# Nanobody substitutions against a TetR family regulator

The target is a TetR family transcriptional regulator from Actinomycetes, possibly a single domain of the full protein. The site considered here is a mostly helical surface with a short stretch of loop, and the binder is a nanobody (VHH) of 126 residues.

Target sequence: MSERIIPDPEPDPYEDVSAALRDEFSEVHPATTVTRCIEAAHYGALEVTGHAHPGLVERIARKHLEVLALVASERG

Starting nanobody: EVQLVESGGGVVQPGGSLRLSCAASGFAFRTSMMYWYRQAAGIERELIASISTFGGKHYVKSVKGRFTISRDNSENTMYLQMNSLRAEDTGLYYCAKDGLGPLIIDPGNPSNMDYWGQGTLVTVSS

The predicted pose of the binder on its target:
């Protein structure tokens, strides 16, 4: 029996990072915001160092999410 | 020049289905996070779904389980499959992108989007 042709989704190298940050910020940020910060961290790390790793991206994205939370609290 | 063109809207009965498309050009689609918004009469645009460049998909509660966002990077096209449509889903549907790659933004705020399509109308009529 030949293999079925099913399009595979591309692996998400940040699935675990996303889950951890969504849990950490569950009372503050929607999931979309967490994902956007991970994307910003990924492309920012590539731009600066030429490499993006889940650990580095998580640290950068966490800082971004903390900044967003602080700005939101100051505006009301 | 960035262009986003929505299509696939129409009139459908409650419980019906529609598939929207967003054809994109003028930018690196594969490396852009993409968004669907909707706007009902008298209401501001609201984010309803997003898809990351890594395949992460997110939905607001009111559409989760009924709508599916997807993308085809080879066609530079994003899709929204809408099932089990309700009267409350009536409105203009827009695709959007932000233009601010590494910058910190909140995509829940529509003023953070740099580029919008013209919208495609979905009417769910009983």
């Amino acid at each position: 029996m030949s293999e079925r042709i099913i399009p595979d989704p591309e692996p998400d190298p940040y699935e675990d990072v996303s889950a951890a940050l969504r849990d950490e910020f569950s009372e503050v940020h929607p999931a979309t915001t967490v994902t956007r910060c991970i994307e910003a961290a990924h492309y920012g790390a590539l731009e600066v160092t030429g490499h993006a790793h889940p650990g580095l991206v998580e640290r950068i994205a966490r800082k971004h999410l903390e900044v967003l939370a602080l700005v939101a609290s100051e505006r009301g | 020049e960035v262009q986003l063109v929505e299509s696939g809207g129409g009139v459908v009965q409650p419980g019906g289905s529609l598939r929207l498309s967003c054809a994109a050009s003028g930018f690196a689609f594969r490396t852009s996070m993409m968004y669907w918004y909707r706007q009902a009469a008298g209401i501001e645009r609201e984010l309803i779904a997003s898809i990351s460049t890594f395949g992460g998909k997110h939905y607001v509660k009111s559409v989760k389980g009924r709508f599916t966002i997807s993308r085809d990077n080879s066609e530079n096209t994003m899709y929204l499959q809408m099932n089990s449509l309700r009267a409350e889903d009536t409105g203009l549907y827009y695709c959007a992108k932000d233009g601010l790659g590494p910058l910190i933004i909140d995509p829940g705020n529509p003023s953070n989007m740099d580029y919008w399509g013209q919208g495609t109308l979905v009417t769910v009529s009983s």

All structures and outcomes here come from computation, not from measurements of affinity. Residues are numbered sequentially along each chain, without an antibody numbering scheme. Each round makes one substitution in the incumbent, the best nanobody so far, within one of its three binding loops (CDR1, CDR2 and CDR3).

1. What does changing proline 107 to alanine in CDR3 do? It is predicted to weaken binding. The incumbent's proline rests against the target's Thr32, Thr33 and Arg36, while the alanine variant cannot be placed reliably on the target. Alanine offers less surface and leaves the backbone freer, and either could account for the loss. Pro107 stays.

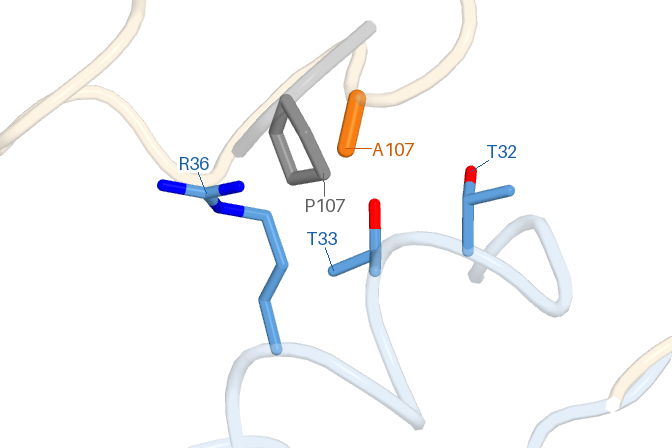
Proline 107 to alanine, with the old side chain in gray, the new one in orange and the target's Thr32, Thr33 and Arg36 in blue. These views use one predicted model apiece and draw its polar contacts as dashes; a bond that most other predictions lack is treated as absent in the text.

2. How does aspartate 98 to threonine, also in CDR3, fare? Predicted affinity falls. The aspartate forms a salt bridge with the target's Arg36 and lies against it. No dependable complex emerges for threonine, but an uncharged side chain cannot make that ion pair, which is the likely cost. The incumbent is unchanged.

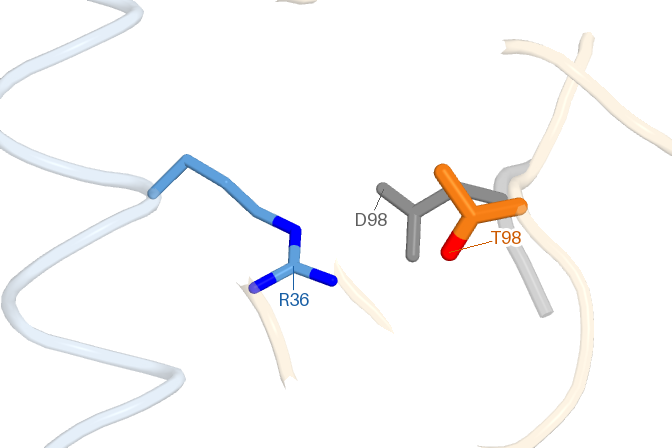
Aspartate 98 to threonine beside the target's Arg36, with the variant laid onto the incumbent's pose.

3. What follows from proline 107 to glutamine? Computed binding goes down, and proline is kept. A flexible polar chain replaces the compact ring that meets the target's Thr32, Thr33 and Arg36, and its own contacts are uncertain. Since glutamine is larger than alanine, lost bulk alone seems unlikely to explain both results.

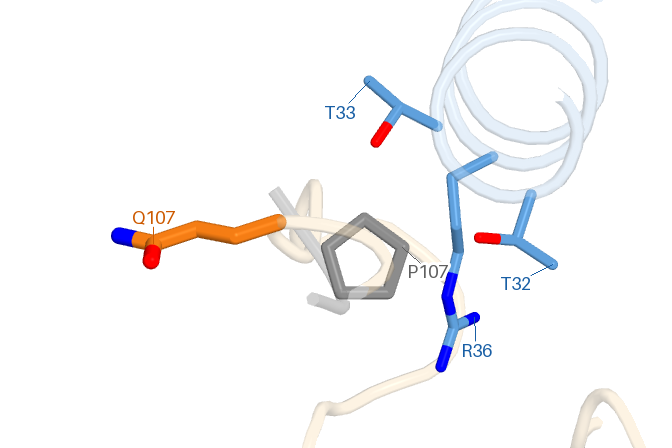
Proline 107 to glutamine, with the target's Thr32, Thr33 and Arg36.

4. What is the effect of methionine 33 to arginine in CDR1? The substitution is predicted to be deleterious and is dropped. Methionine lies against the target's Thr35 and Arg36. The variant has no well-defined binding position, but it would plausibly bring a positive charge close to that of Arg36.

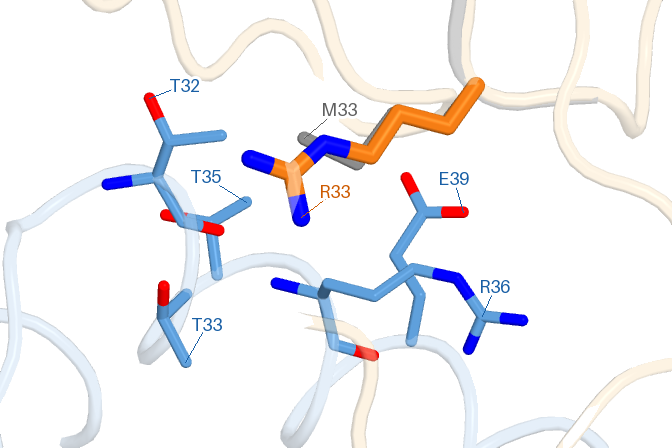
Methionine 33 to arginine, overlaid on the incumbent's pose, with the target's Thr32, Thr33, Thr35, Arg36 and Glu39.

5. What happens on changing aspartate 98 to glycine? This is predicted to weaken binding, so Asp98 remains. Glycine removes the side chain that pairs with the target's Arg36, and the resulting complex is too uncertain to read. Threonine and glycine both lack the negative charge, which points to the salt bridge as the feature that matters.

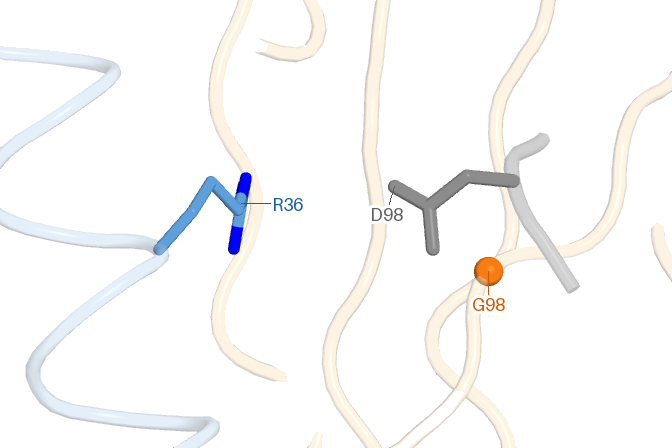
Aspartate 98 to glycine, with the target's Arg36.

6. How does the design respond to tyrosine 35 to leucine in CDR1? Its predicted affinity falls. The tyrosine only grazes the target's Thr32 and Arg36, and the leucine variant is not placed with confidence, so contacts explain little. The aromatic ring, which is retained, may support neighbouring parts of the nanobody.

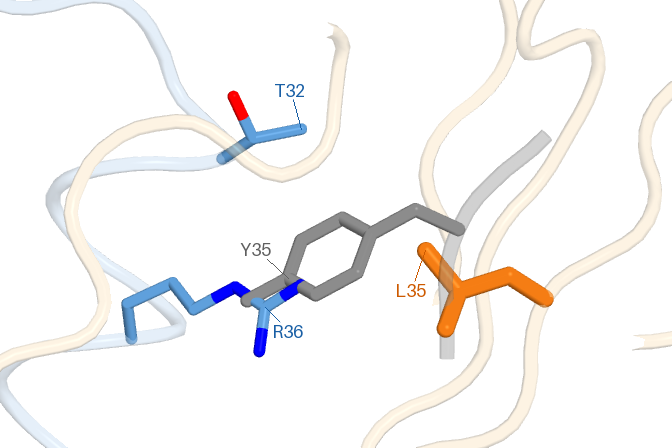
Tyrosine 35 to leucine, with the target's Thr32 and Arg36.

7. What comes of proline 107 to leucine? It is predicted to be deleterious, and the incumbent stands. Leucine could in principle offer nonpolar surface to the target's Thr32, Thr33 and Arg36, as proline does, yet no trustworthy arrangement results. With small, polar and hydrophobic replacements all behind, proline's shape and rigidity probably matter.

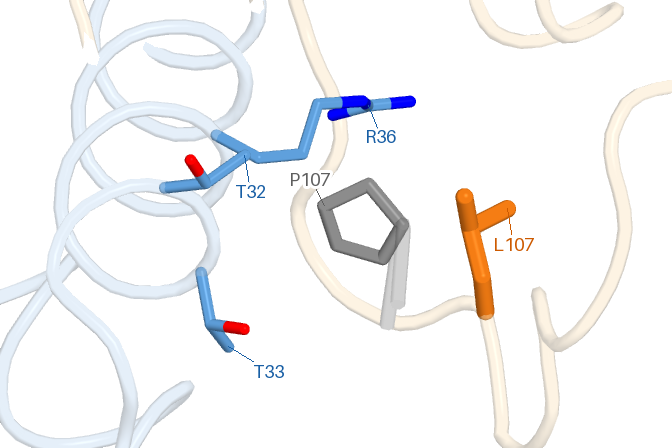
Proline 107 to leucine, superimposed on the incumbent's pose, with the target's Thr32, Thr33 and Arg36.

8. What does serine 52 to proline do in CDR2? Computed binding goes down, and serine stays. It makes only glancing contact with the target's Thr35 and Glu39, and the variant's placement is unresolved. Proline removes a backbone NH and restricts the chain, so it may distort a loop whose next two residues lie on the target.

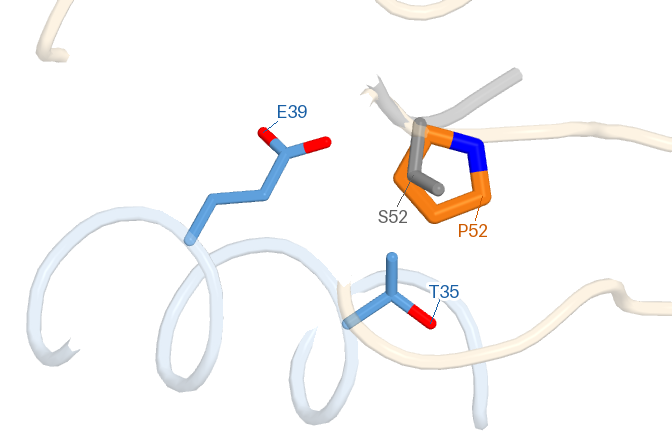
Serine 52 to proline, with the target's Thr35 and Glu39.

9. How does isoleucine 104 to arginine in CDR3 turn out? It is predicted to weaken binding and is set aside. Isoleucine sits against the target's His64 and Leu68. Arginine's contacts cannot be assigned, but a long, charged side chain is probably a poor match for this largely nonpolar patch.

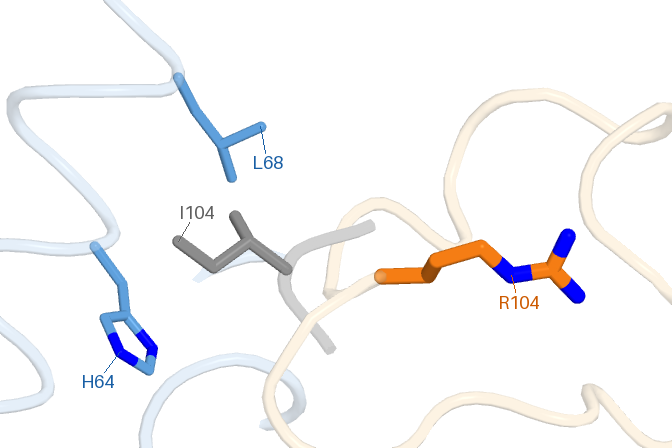
Isoleucine 104 to arginine, laid onto the incumbent's pose, with the target's His64 and Leu68.

10. What is the effect of histidine 58 to aspartate in CDR2? Predicted affinity rises, and this variant becomes the incumbent. Histidine lies against the target's Arg22, Ala31, Thr32 and Thr35 and hydrogen bonds to Thr35. Aspartate keeps that bond and the contacts with Ala31 and Thr32, while forming a salt bridge with Arg22. The complementary charge is a plausible source of the gain. Elsewhere, the nanobody's Tyr35 settles against the target's Thr32, and the nanobody's Thr31 loses contact with the target's Tyr43.

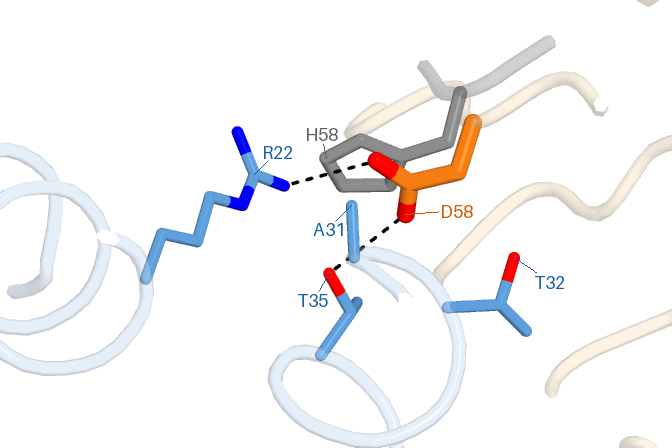
Histidine 58 to aspartate, with the target's Arg22, Ala31, Thr32 and Thr35.

11. What follows from methionine 33 to asparagine? Computed binding goes down sharply, so Met33 is kept. Its contacts with the target's Thr35 and Arg36 give way to a complex that cannot be modelled reliably. Asparagine is shorter and more polar, and probably cannot cover the nonpolar parts of those residues.

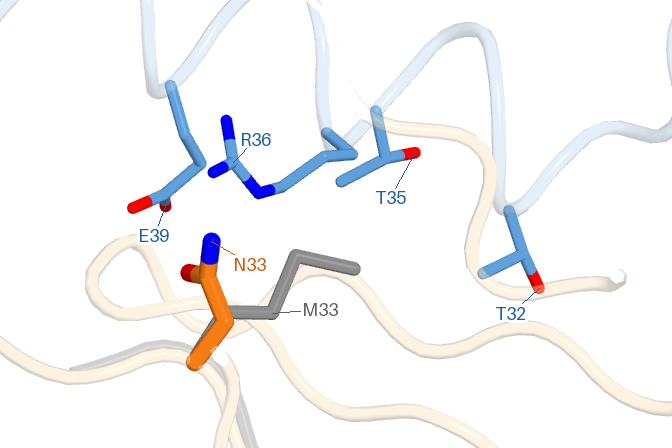
Methionine 33 to asparagine, overlaid on the incumbent's pose, with the target's Thr32, Thr35, Arg36 and Glu39.

12. How does tyrosine 35 to histidine fare? It is predicted to be strongly deleterious. In the incumbent, the tyrosine now rests on the target's Thr32, whereas the histidine variant finds no convincing position. Neither leucine nor a smaller aromatic ring stands in for it, suggesting that its full size or its hydroxyl is useful. Tyr35 stays.

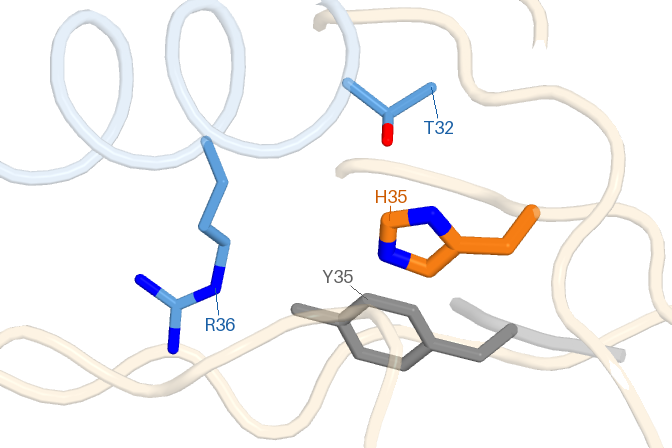
Tyrosine 35 to histidine, with the target's Thr32 and Arg36.

13. What happens on changing threonine 53 to serine in CDR2? The substitution is predicted to strengthen binding and is carried forward. Both residues hydrogen bond to the target's Glu39 and Tyr43, with a further backbone bond to Glu39, but the packing shifts from Glu39 to Tyr43. The nanobody's Thr31 regains its contact with Tyr43, its Met33 gains a backbone hydrogen bond with Glu39, and its Leu100 loses one with the target's Arg36. Removing a methyl group while keeping the hydroxyl may let CDR1 and CDR2 sit more comfortably on the helix.

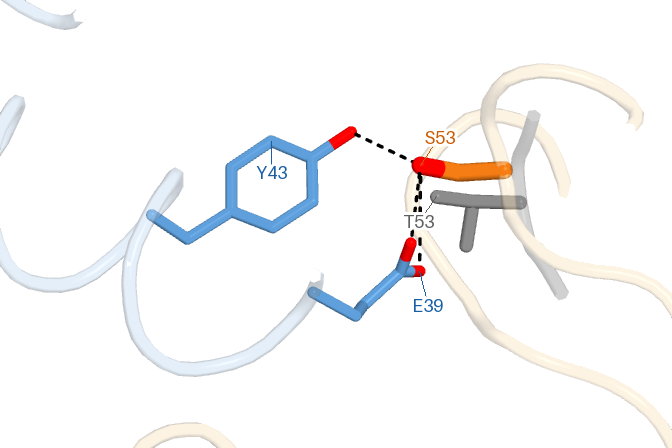
Threonine 53 to serine, with the target's Glu39 and Tyr43.

14. What comes of isoleucine 105 to glutamate in CDR3? Predicted affinity falls, and isoleucine is retained. It lies against the target's Arg36, whereas glutamate forms no salt bridge there and merely brushes the target's Arg75. The nanobody's Leu100 picks up contacts with the target's Arg36 and Glu39, but its Tyr35 leaves the target's Thr32 and its Ile104 leaves the target's His64 and Leu68. A charge at this position appears to disturb packing well beyond itself.

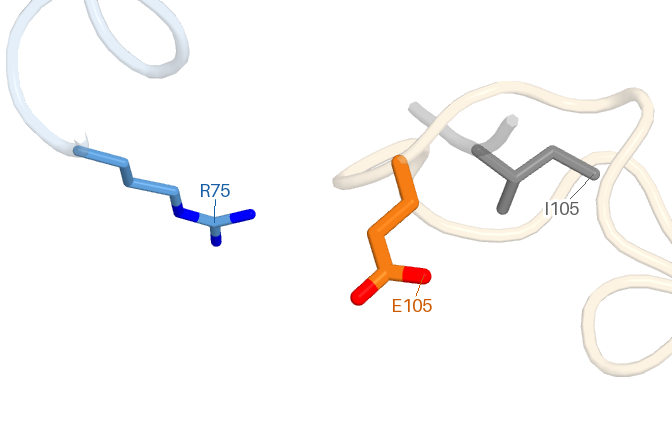
Isoleucine 105 to glutamate, with the target's Arg75 and the incumbent laid onto the variant's pose.

15. How does the design respond to isoleucine 104 to proline? Computed binding goes up, making this the new incumbent. The isoleucine at this stage touches the target's His64, Val67 and Leu68, and proline keeps only His64 and Leu68. The contacts therefore do not explain the gain. Proline may help hold CDR3 in a suitable shape while still presenting a nonpolar surface.

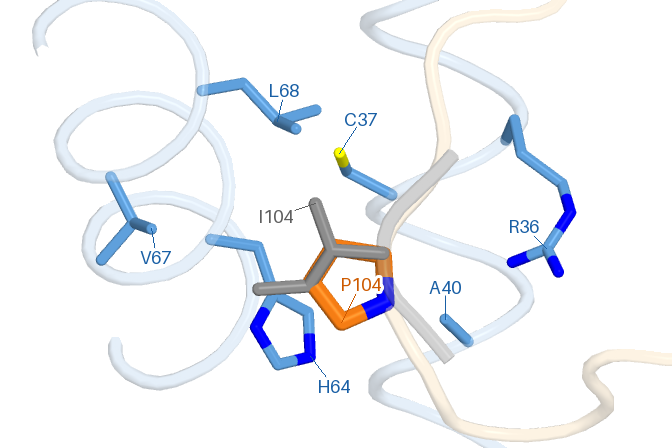
Isoleucine 104 to proline, with target residues including His64, Val67 and Leu68.

16. What does isoleucine 105 to tryptophan do? It is predicted to weaken binding greatly, so Ile105 remains. Both side chains rest against the target's Arg36, leaving no lost contact to blame. The much larger indole ring may be difficult to accommodate in the space that isoleucine fills.

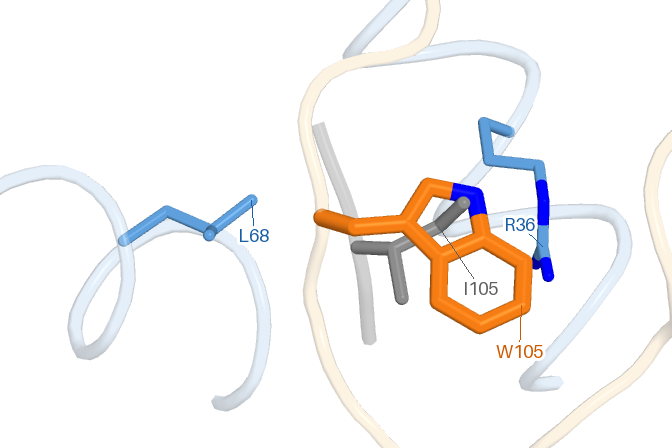
Isoleucine 105 to tryptophan, with the target's Arg36 and Leu68.

17. What is the effect of methionine 33 to proline? Predicted affinity falls steeply, and the incumbent holds. Methionine touches the target's Thr35, Arg36 and Glu39 and makes a backbone hydrogen bond with Glu39. Proline keeps only the packing against Glu39, probably because it has neither the reach nor a backbone NH. The nanobody's Ser53 also stops packing against the target's Tyr43, and its Gly101 loses a backbone bond with Arg36. A new contact between the nanobody's Leu100 and the target's Tyr43, and a backbone bond between the nanobody's Pro102 and the target's His64, evidently do not compensate.

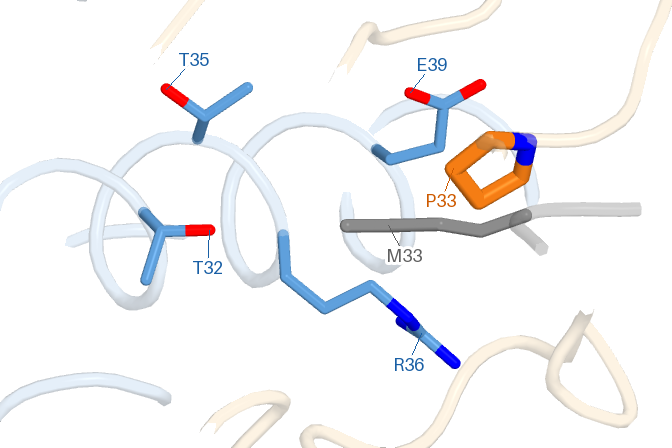
Methionine 33 to proline, with the target's Thr32, Thr35, Arg36 and Glu39.

18. How does proline 104 to leucine turn out? It is predicted to be deleterious, and proline stays. Leucine keeps the contacts with the target's His64 and Leu68 and adds Val67. Both isoleucine and leucine thus reach Val67 yet trail proline, which supports the inference that loop shape counts for more here than extra contact.

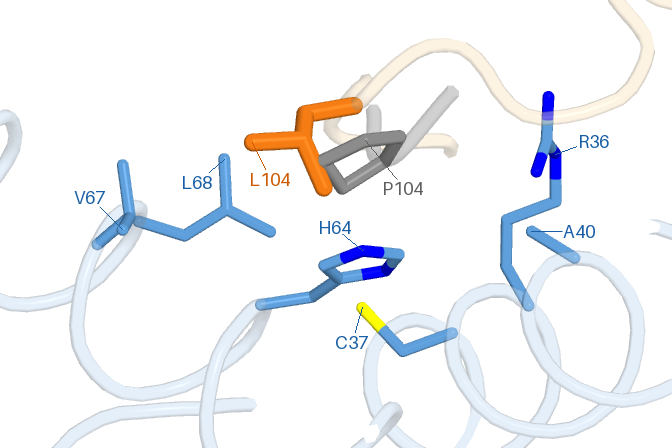
Proline 104 to leucine, with target residues including His64, Val67 and Leu68.

The best design overall is the incumbent from round 15, which combines histidine 58 to aspartate, threonine 53 to serine and isoleucine 104 to proline. Its predicted binding is far better than that of the starting nanobody, and its interface is modelled with moderate confidence.

Final nanobody: EVQLVESGGGVVQPGGSLRLSCAASGFAFRTSMMYWYRQAAGIERELIASISSFGGKDYVKSVKGRFTISRDNSENTMYLQMNSLRAEDTGLYYCAKDGLGPLPIDPGNPSNMDYWGQGTLVTVSS

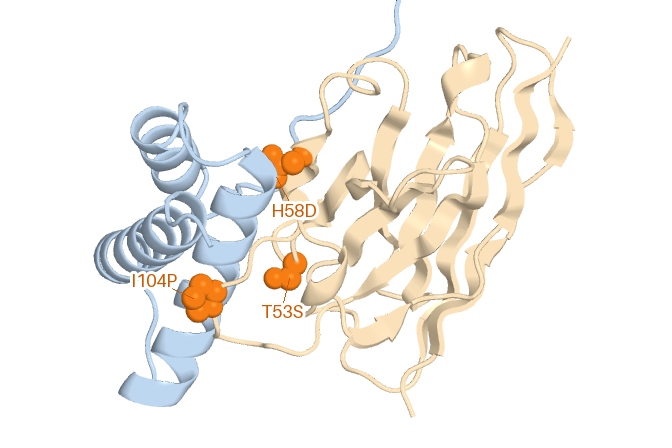
The whole final complex, with the target in pale blue, the nanobody in pale orange and the side chains that differ from the start as orange spheres.

The predictions favor a binder built around the target's Arg36. On the nanobody, that means a negative charge from Asp98, nonpolar packing from the long Met33, the moderately sized Ile105 and the rigid Pro107, and backbone hydrogen bonds at Gly101 and Leu103. Nearby, the target's Thr32 is met by the nanobody's Leu47 and Ser50, and the target's Thr33 by a hydrogen bond from Asp106.

Around this centre, they favor a small hydroxyl side chain at nanobody position 53 for the target's Glu39 and Tyr43, and proline at 104 against the target's His64 and Leu68. Aspartate is preferred to histidine at 58, where it hydrogen bonds to the target's Thr35, although its salt bridge with Arg22 is absent from the final model. The nanobody's Phe54 covers the target's Pro13, Tyr14 and His42, but no round tests it.

The predictions argue against removing the charge at nanobody position 98, replacing Met33 or Pro107, and introducing arginine at 104 or glutamate or tryptophan at 105. They also favor keeping Tyr35 and avoiding proline at 52, even though both positions make little direct contact with the target.